Interviewer: This site on a SLAP domain-containing protein from Bacillales mixes hydrophobic side chains, charges and backbone groups across helices and strands. A nanobody has to cover the greasy parts while compensating polar groups for the water they lose.

The target is: MQKLQYEPAWDKAISAQDRLLIEQVFQQTKEQDKRISCCLIRTAINHKQQKLIITLIHNRTDQQLKFRNTEISIITETEKITQNFTIDALQIPPFCSMPWTFIFDESIDFQFTEIKQIDIEI

The starting binder is: EVQLVESGGGLVQPGGSLTLSCAASGFTFDYYDDAWYRQAPGKKRELVAGITNVGIIFFMDSVKGRFTISRDNAKNSVYLQMNSLRAEDTAVYYCAREEVGPGPGLSTRESWGQGTLVTVSS

Designer: All the structures and outcomes we discuss are model predictions rather than experimental findings. Numbering runs sequentially along each chain, with no antibody scheme. Each variant is compared with the template, the best design so far.

Interviewer: Take the binder's isoleucine 56 to alanine and glycine 105 to valine. Ile56, in CDR2, rests against target Leu21 and Ile41, while Gly105, in CDR3, skims the target around Trp10 and Arg42. Is binding preserved, improved or reduced?

Designer: Reduced, in the prediction, and no reliable pose emerges. Alanine may leave a hydrophobic gap, or valine may crowd the loop.

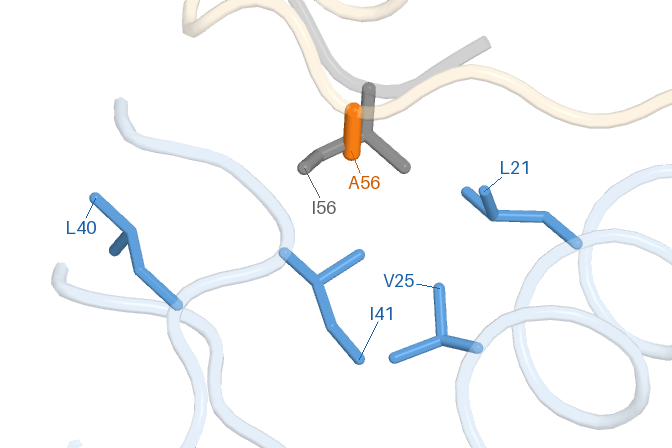
Isoleucine 56 to alanine, with the old side chain gray, the new one orange, and target Leu21, Val25, Leu40 and Ile41 blue. The close-ups each come from a single predicted structure, whose polar contacts are dashed; the text counts only contacts that most of the models share.

Interviewer: In CDR2, Asn53 hydrogen-bonds to the side chain and backbone of target Thr43, and Phe59's backbone bonds to target Gln24. Is asparagine 53 to tyrosine with phenylalanine 59 to tyrosine affinity-enhancing, affinity-reducing or neutral?

Designer: Affinity-reducing, as modelled, with the binder's placement uncertain. A bulky ring at 53 probably cannot reproduce asparagine's bonds, though either mutation could contribute.

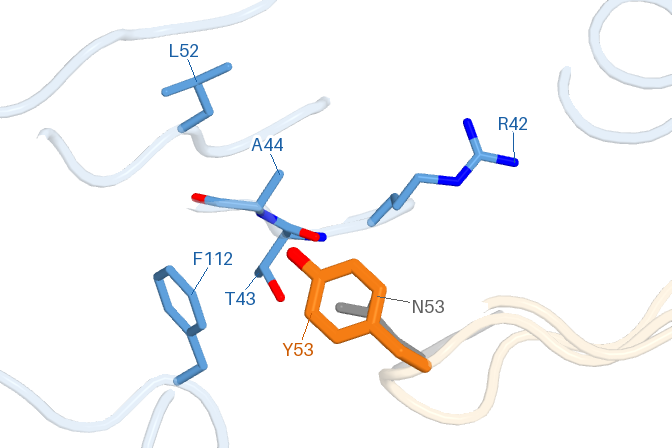
Asparagine 53 to tyrosine, laid onto the template's pose near target Arg42, Thr43 and Phe112.

Interviewer: Glu98, in CDR3, hydrogen-bonds to target Gln17. What does glutamate 98 to lysine do?

Designer: It strengthens predicted binding, and this becomes the template. Lysine keeps the bond, and binder Val54 gains contact with target Arg42. Removing a negative charge may suit a target helix that carries Asp18.

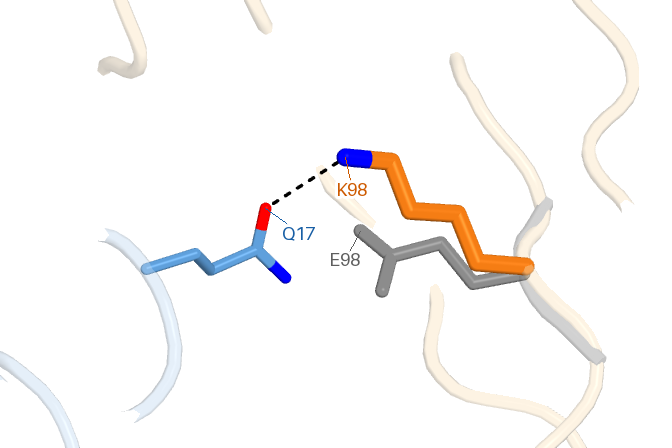
Glutamate 98 to lysine, beside target Gln17.

Interviewer: In CDR2, Thr52 touches target Leu21 and bonds to the backbone of target Ile41, while Asn53 holds target Thr43. Is threonine 52 to tryptophan with asparagine 53 to glutamine an upgrade or a downgrade?

Designer: A large predicted downgrade, without a dependable pose. Both side chains grow, which may push the loop too far from the target strand for hydrogen bonding.

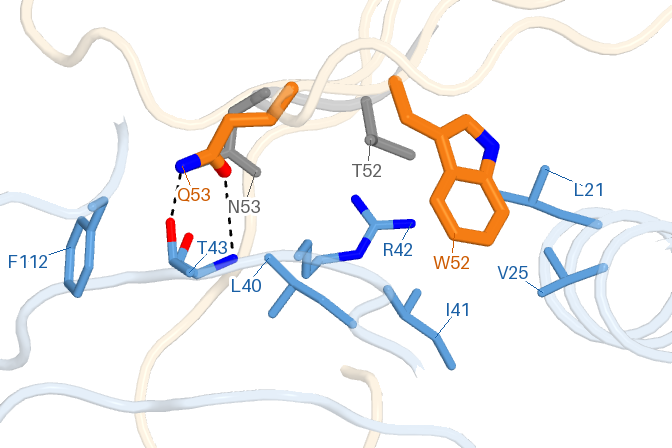
Threonine 52 to tryptophan and asparagine 53 to glutamine, near target Leu21, Ile41 and Thr43.

Interviewer: Asp33, in CDR1, forms a salt bridge with target Arg42 but lies near the like-charged target Asp18. Val100, in CDR3, touches target Arg42 and Ala44. Is binding preserved, improved or reduced after aspartate 33 to glutamine and valine 100 to leucine?

Designer: Greatly reduced, says the model, which cannot place the binder with confidence. Losing the salt bridge is a likely cause, and leucine's bulk may add to it.

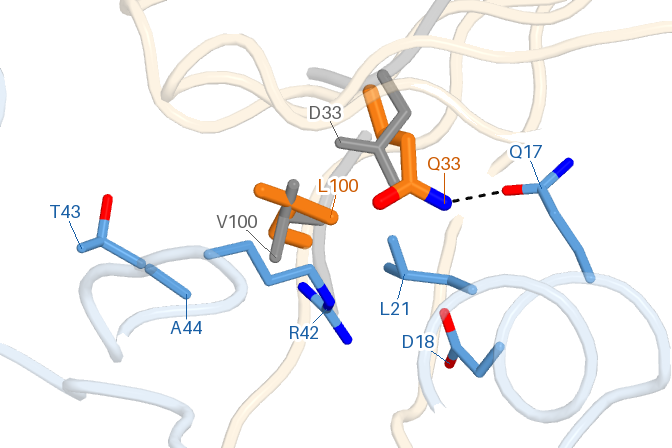
Aspartate 33 to glutamine and valine 100 to leucine, near target Asp18, Arg42 and Ala44.

Interviewer: Val54, in CDR2, sits against target Leu40, Arg42 and Thr43. How would you classify valine 54 to tyrosine?

Designer: Strongly affinity-reducing in the prediction. There is no trustworthy pose to inspect, but I suspect the space against the strand is too shallow for the ring.

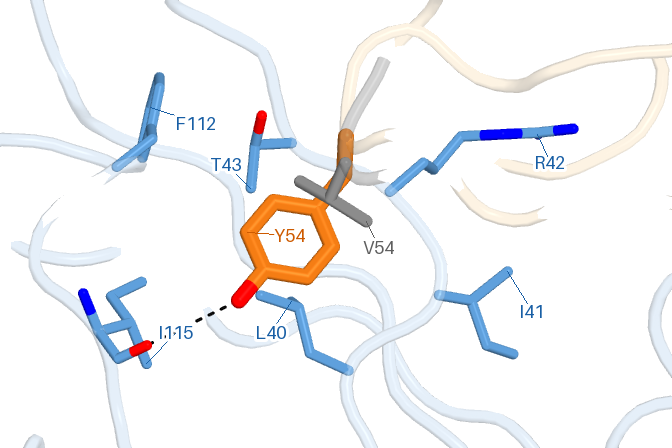
Valine 54 to tyrosine, near target Leu40, Arg42 and Thr43.

Interviewer: Tyr31, in CDR1, covers target Ala44, Ile45 and Phe112, and binder Asn53 bonds to target Thr43. What does tyrosine 31 to isoleucine with asparagine 53 to aspartate do?

Designer: It weakens computed binding. Ile31 still reaches Ile45 and Phe112 but misses Ala44. Asp53 keeps the hydrogen bonds and presses against Thr43, while binder Val54 loses target Arg42 and Thr43. Thinner packing or the added charge could be responsible.

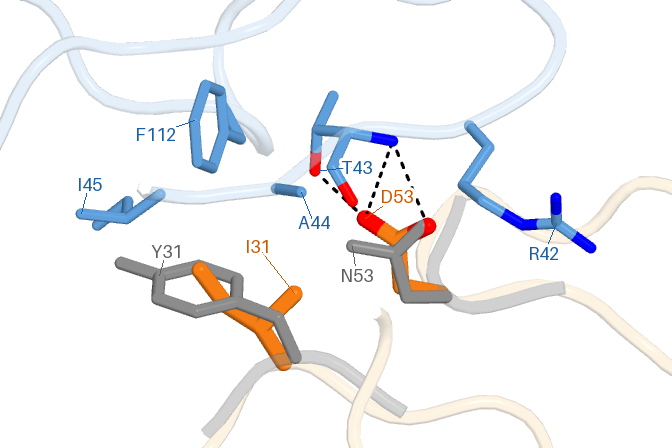
Tyrosine 31 to isoleucine and asparagine 53 to aspartate, near target Thr43, Ala44, Ile45 and Phe112.

Interviewer: Return to binder Asp33, paired with target Arg42. Is aspartate 33 to serine, alone, an upgrade or a downgrade?

Designer: A large downgrade, as predicted here, and the pose is unresolved. Serine is short and neutral, which suggests the salt bridge outweighs any repulsion from target Asp18.

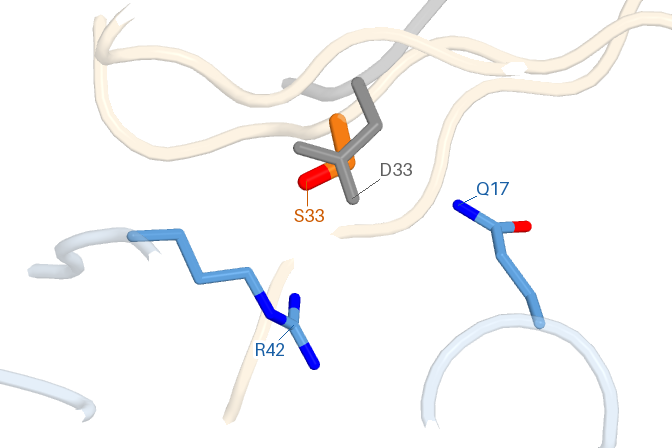
Aspartate 33 to serine, with target Gln17 and Arg42.

Interviewer: In CDR2, Ile57 grazes target Gln24, and Phe58 lies on target Gln17 and Leu21. Is binding preserved, improved or reduced after isoleucine 57 to threonine and phenylalanine 58 to tyrosine?

Designer: Improved in the model, so both enter the template. Thr57 stays peripheral. Tyr58 keeps the ring's contacts, adds target Leu20 and Gln24, and hydrogen-bonds to Gln17. A ring with a polar tip plausibly suits this partly greasy helix, though its effect is not isolated.

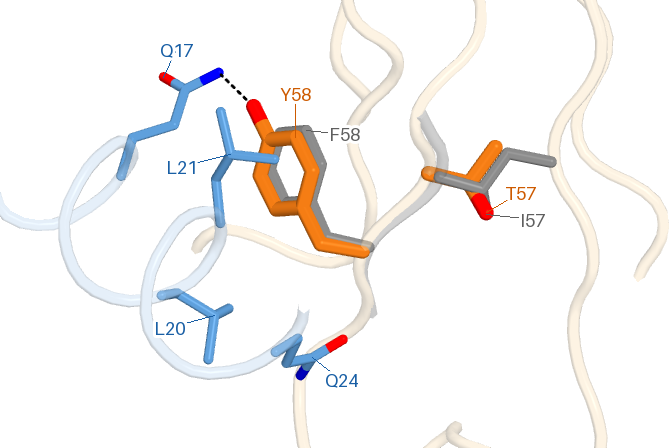
Isoleucine 57 to threonine and phenylalanine 58 to tyrosine, with target Gln17, Leu20, Leu21 and Gln24.

Interviewer: In CDR3, Lys98 bonds to target Gln17 and Pro104 leans on target Trp10. Classify lysine 98 to glutamine with proline 104 to asparagine.

Designer: Affinity-enhancing by prediction, and both carry forward. Gln98 keeps the bond. The backbones of binder Asn104 and Gly105 now bond to target Thr101 and Arg42, respectively. Binder Leu106 takes over contact with Trp10, and binder Pro102 meets target Asn46, although binder Asn53 loses some packing against target Thr43. Removing proline's constraint may let the loop settle better, but either mutation could deserve credit.

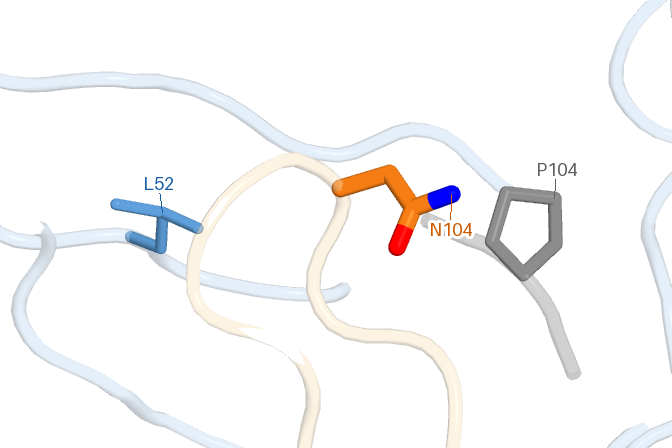
Proline 104 to asparagine, with the old binder laid onto the new pose near target Leu52.

Interviewer: Binder Gln98 now supplies that bond to target Gln17. What does glutamine 98 to histidine do?

Designer: It weakens modelled binding. Histidine touches Gln17 without hydrogen-bonding to it. Glutamate, lysine and glutamine all make the bond, perhaps because flexible chains position their polar ends more easily than a ring can.

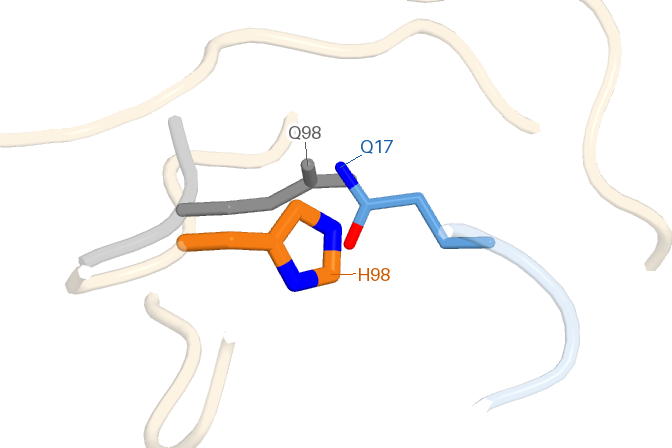
Glutamine 98 to histidine, beside target Gln17.

Interviewer: Glu110, in CDR3, only brushes target Gln17. Is glutamate 110 to serine an upgrade or a downgrade?

Designer: A predicted upgrade, and it joins the template. Ser110 makes no consistent contact with the target, so contacts do not explain the gain. Less negative charge near the helix is one possibility.

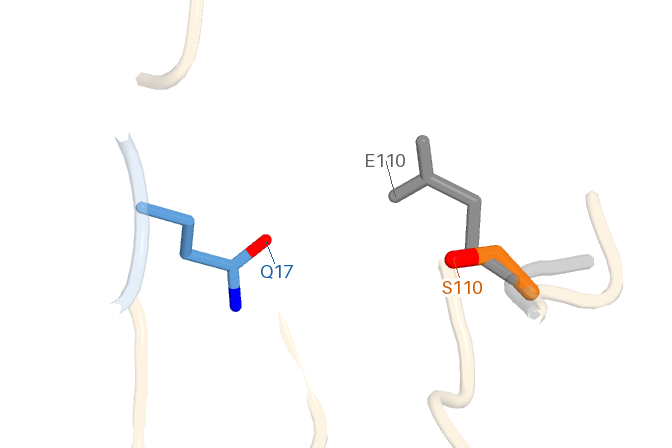
Glutamate 110 to serine, with target Gln17.

Interviewer: On this template, binder Asp33 still pairs with target Arg42. Is binding preserved, improved or reduced after aspartate 33 to glutamine alone?

Designer: Reduced, by computation. Gln33 trades the salt bridge for a hydrogen bond to target Asp18. Binder Thr52 gains contact with Arg42, and binder Gly103's backbone bonds to target Asn46. However, binder Gln98, Val100 and Pro102 lose their respective interactions with target Gln17, Arg42 and Asn46. The new contacts apparently cannot repay those losses.

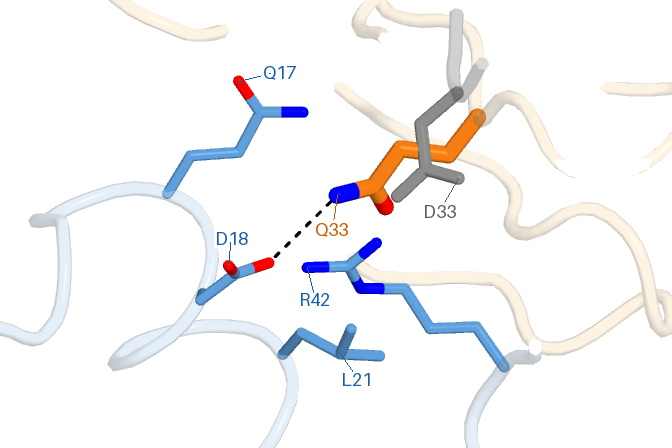
Aspartate 33 to glutamine, among target Gln17, Asp18, Leu21 and Arg42.

Interviewer: Binder Tyr58 spans target Gln17, Leu20, Leu21 and Gln24, and binder Val100 rests on target Arg42 and Ala44. Classify tyrosine 58 to methionine with valine 100 to glutamate.

Designer: Strongly affinity-reducing, as modelled, with no convincing placement. Methionine lacks the ring and hydroxyl, and glutamate may be costly to bury even beside an arginine. The effects cannot be separated.

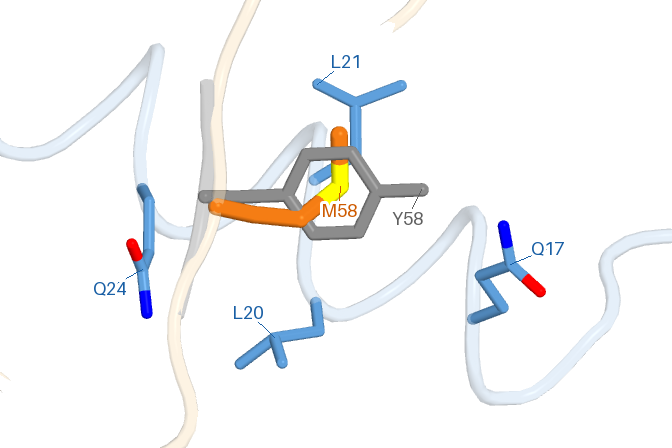
Tyrosine 58 to methionine, laid onto the template's pose beside target Gln17, Leu20, Leu21 and Gln24.

Interviewer: At that same contact with target Arg42 and Ala44, what does valine 100 to proline do?

Designer: Nothing notable; predicted binding holds steady, and the template keeps valine. Proline, also compact and nonpolar, retains both contacts, which may explain the tolerance. Binder Leu106 reaches target Asp18 and binder Ser107 bonds to Arg42, while binder Pro102 loses target Asn46.

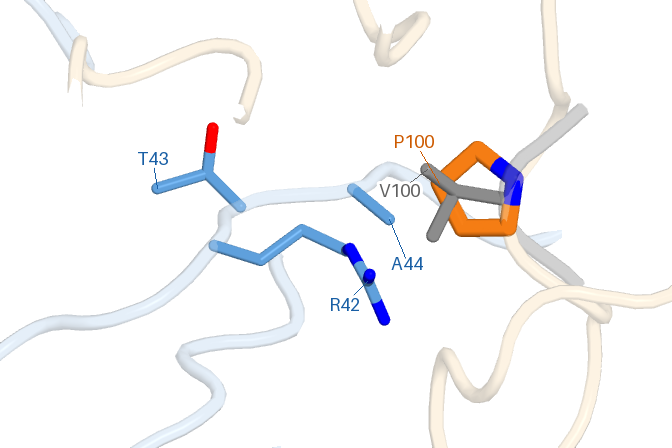
Valine 100 to proline, with target Arg42, Thr43 and Ala44.

Interviewer: Which design ranks highest overall?

Designer: The one carrying Thr57, Tyr58, Gln98, Asn104 and Ser110. It is predicted to bind far better than the start, with a confidently modelled interface.

Its sequence is: EVQLVESGGGLVQPGGSLTLSCAASGFTFDYYDDAWYRQAPGKKRELVAGITNVGITYFMDSVKGRFTISRDNAKNSVYLQMNSLRAEDTAVYYCARQEVGPGNGLSTRSSWGQGTLVTVSS

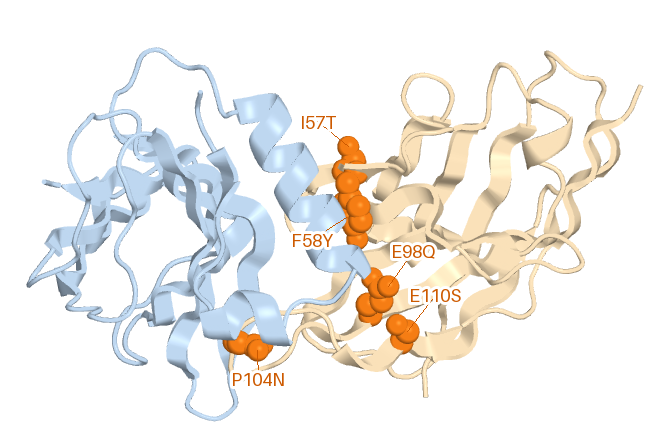
The final complex, with the target pale blue, the binder pale orange and side chains that differ from the start as orange spheres.

Interviewer: So what does this target want from a binder?

Designer: Along the target strand from Leu40 to Ile45, the predictions favor a close fit. They prefer aspartate at binder position 33, facing target Arg42, and compact nonpolar residues nearby: valine at 54, and valine or proline at 100. The binder's short polar Thr52 and Asn53 bond to the strand's backbone, while its Tyr31 and Ile56 cover hydrophobic patches, though the evidence for these four comes from paired mutations.

At the helix bearing target Gln17, they favor a flexible hydrogen-bonding side chain at binder position 98 and serine over glutamate at 110. Tyrosine at 58 and asparagine at 104, in a CDR3 whose backbone reaches target Thr101 and Arg42, also look favorable, again from paired mutations. The predictions argue against neutralizing position 33, restoring glutamate at 98, or putting bulky side chains at 52 through 54.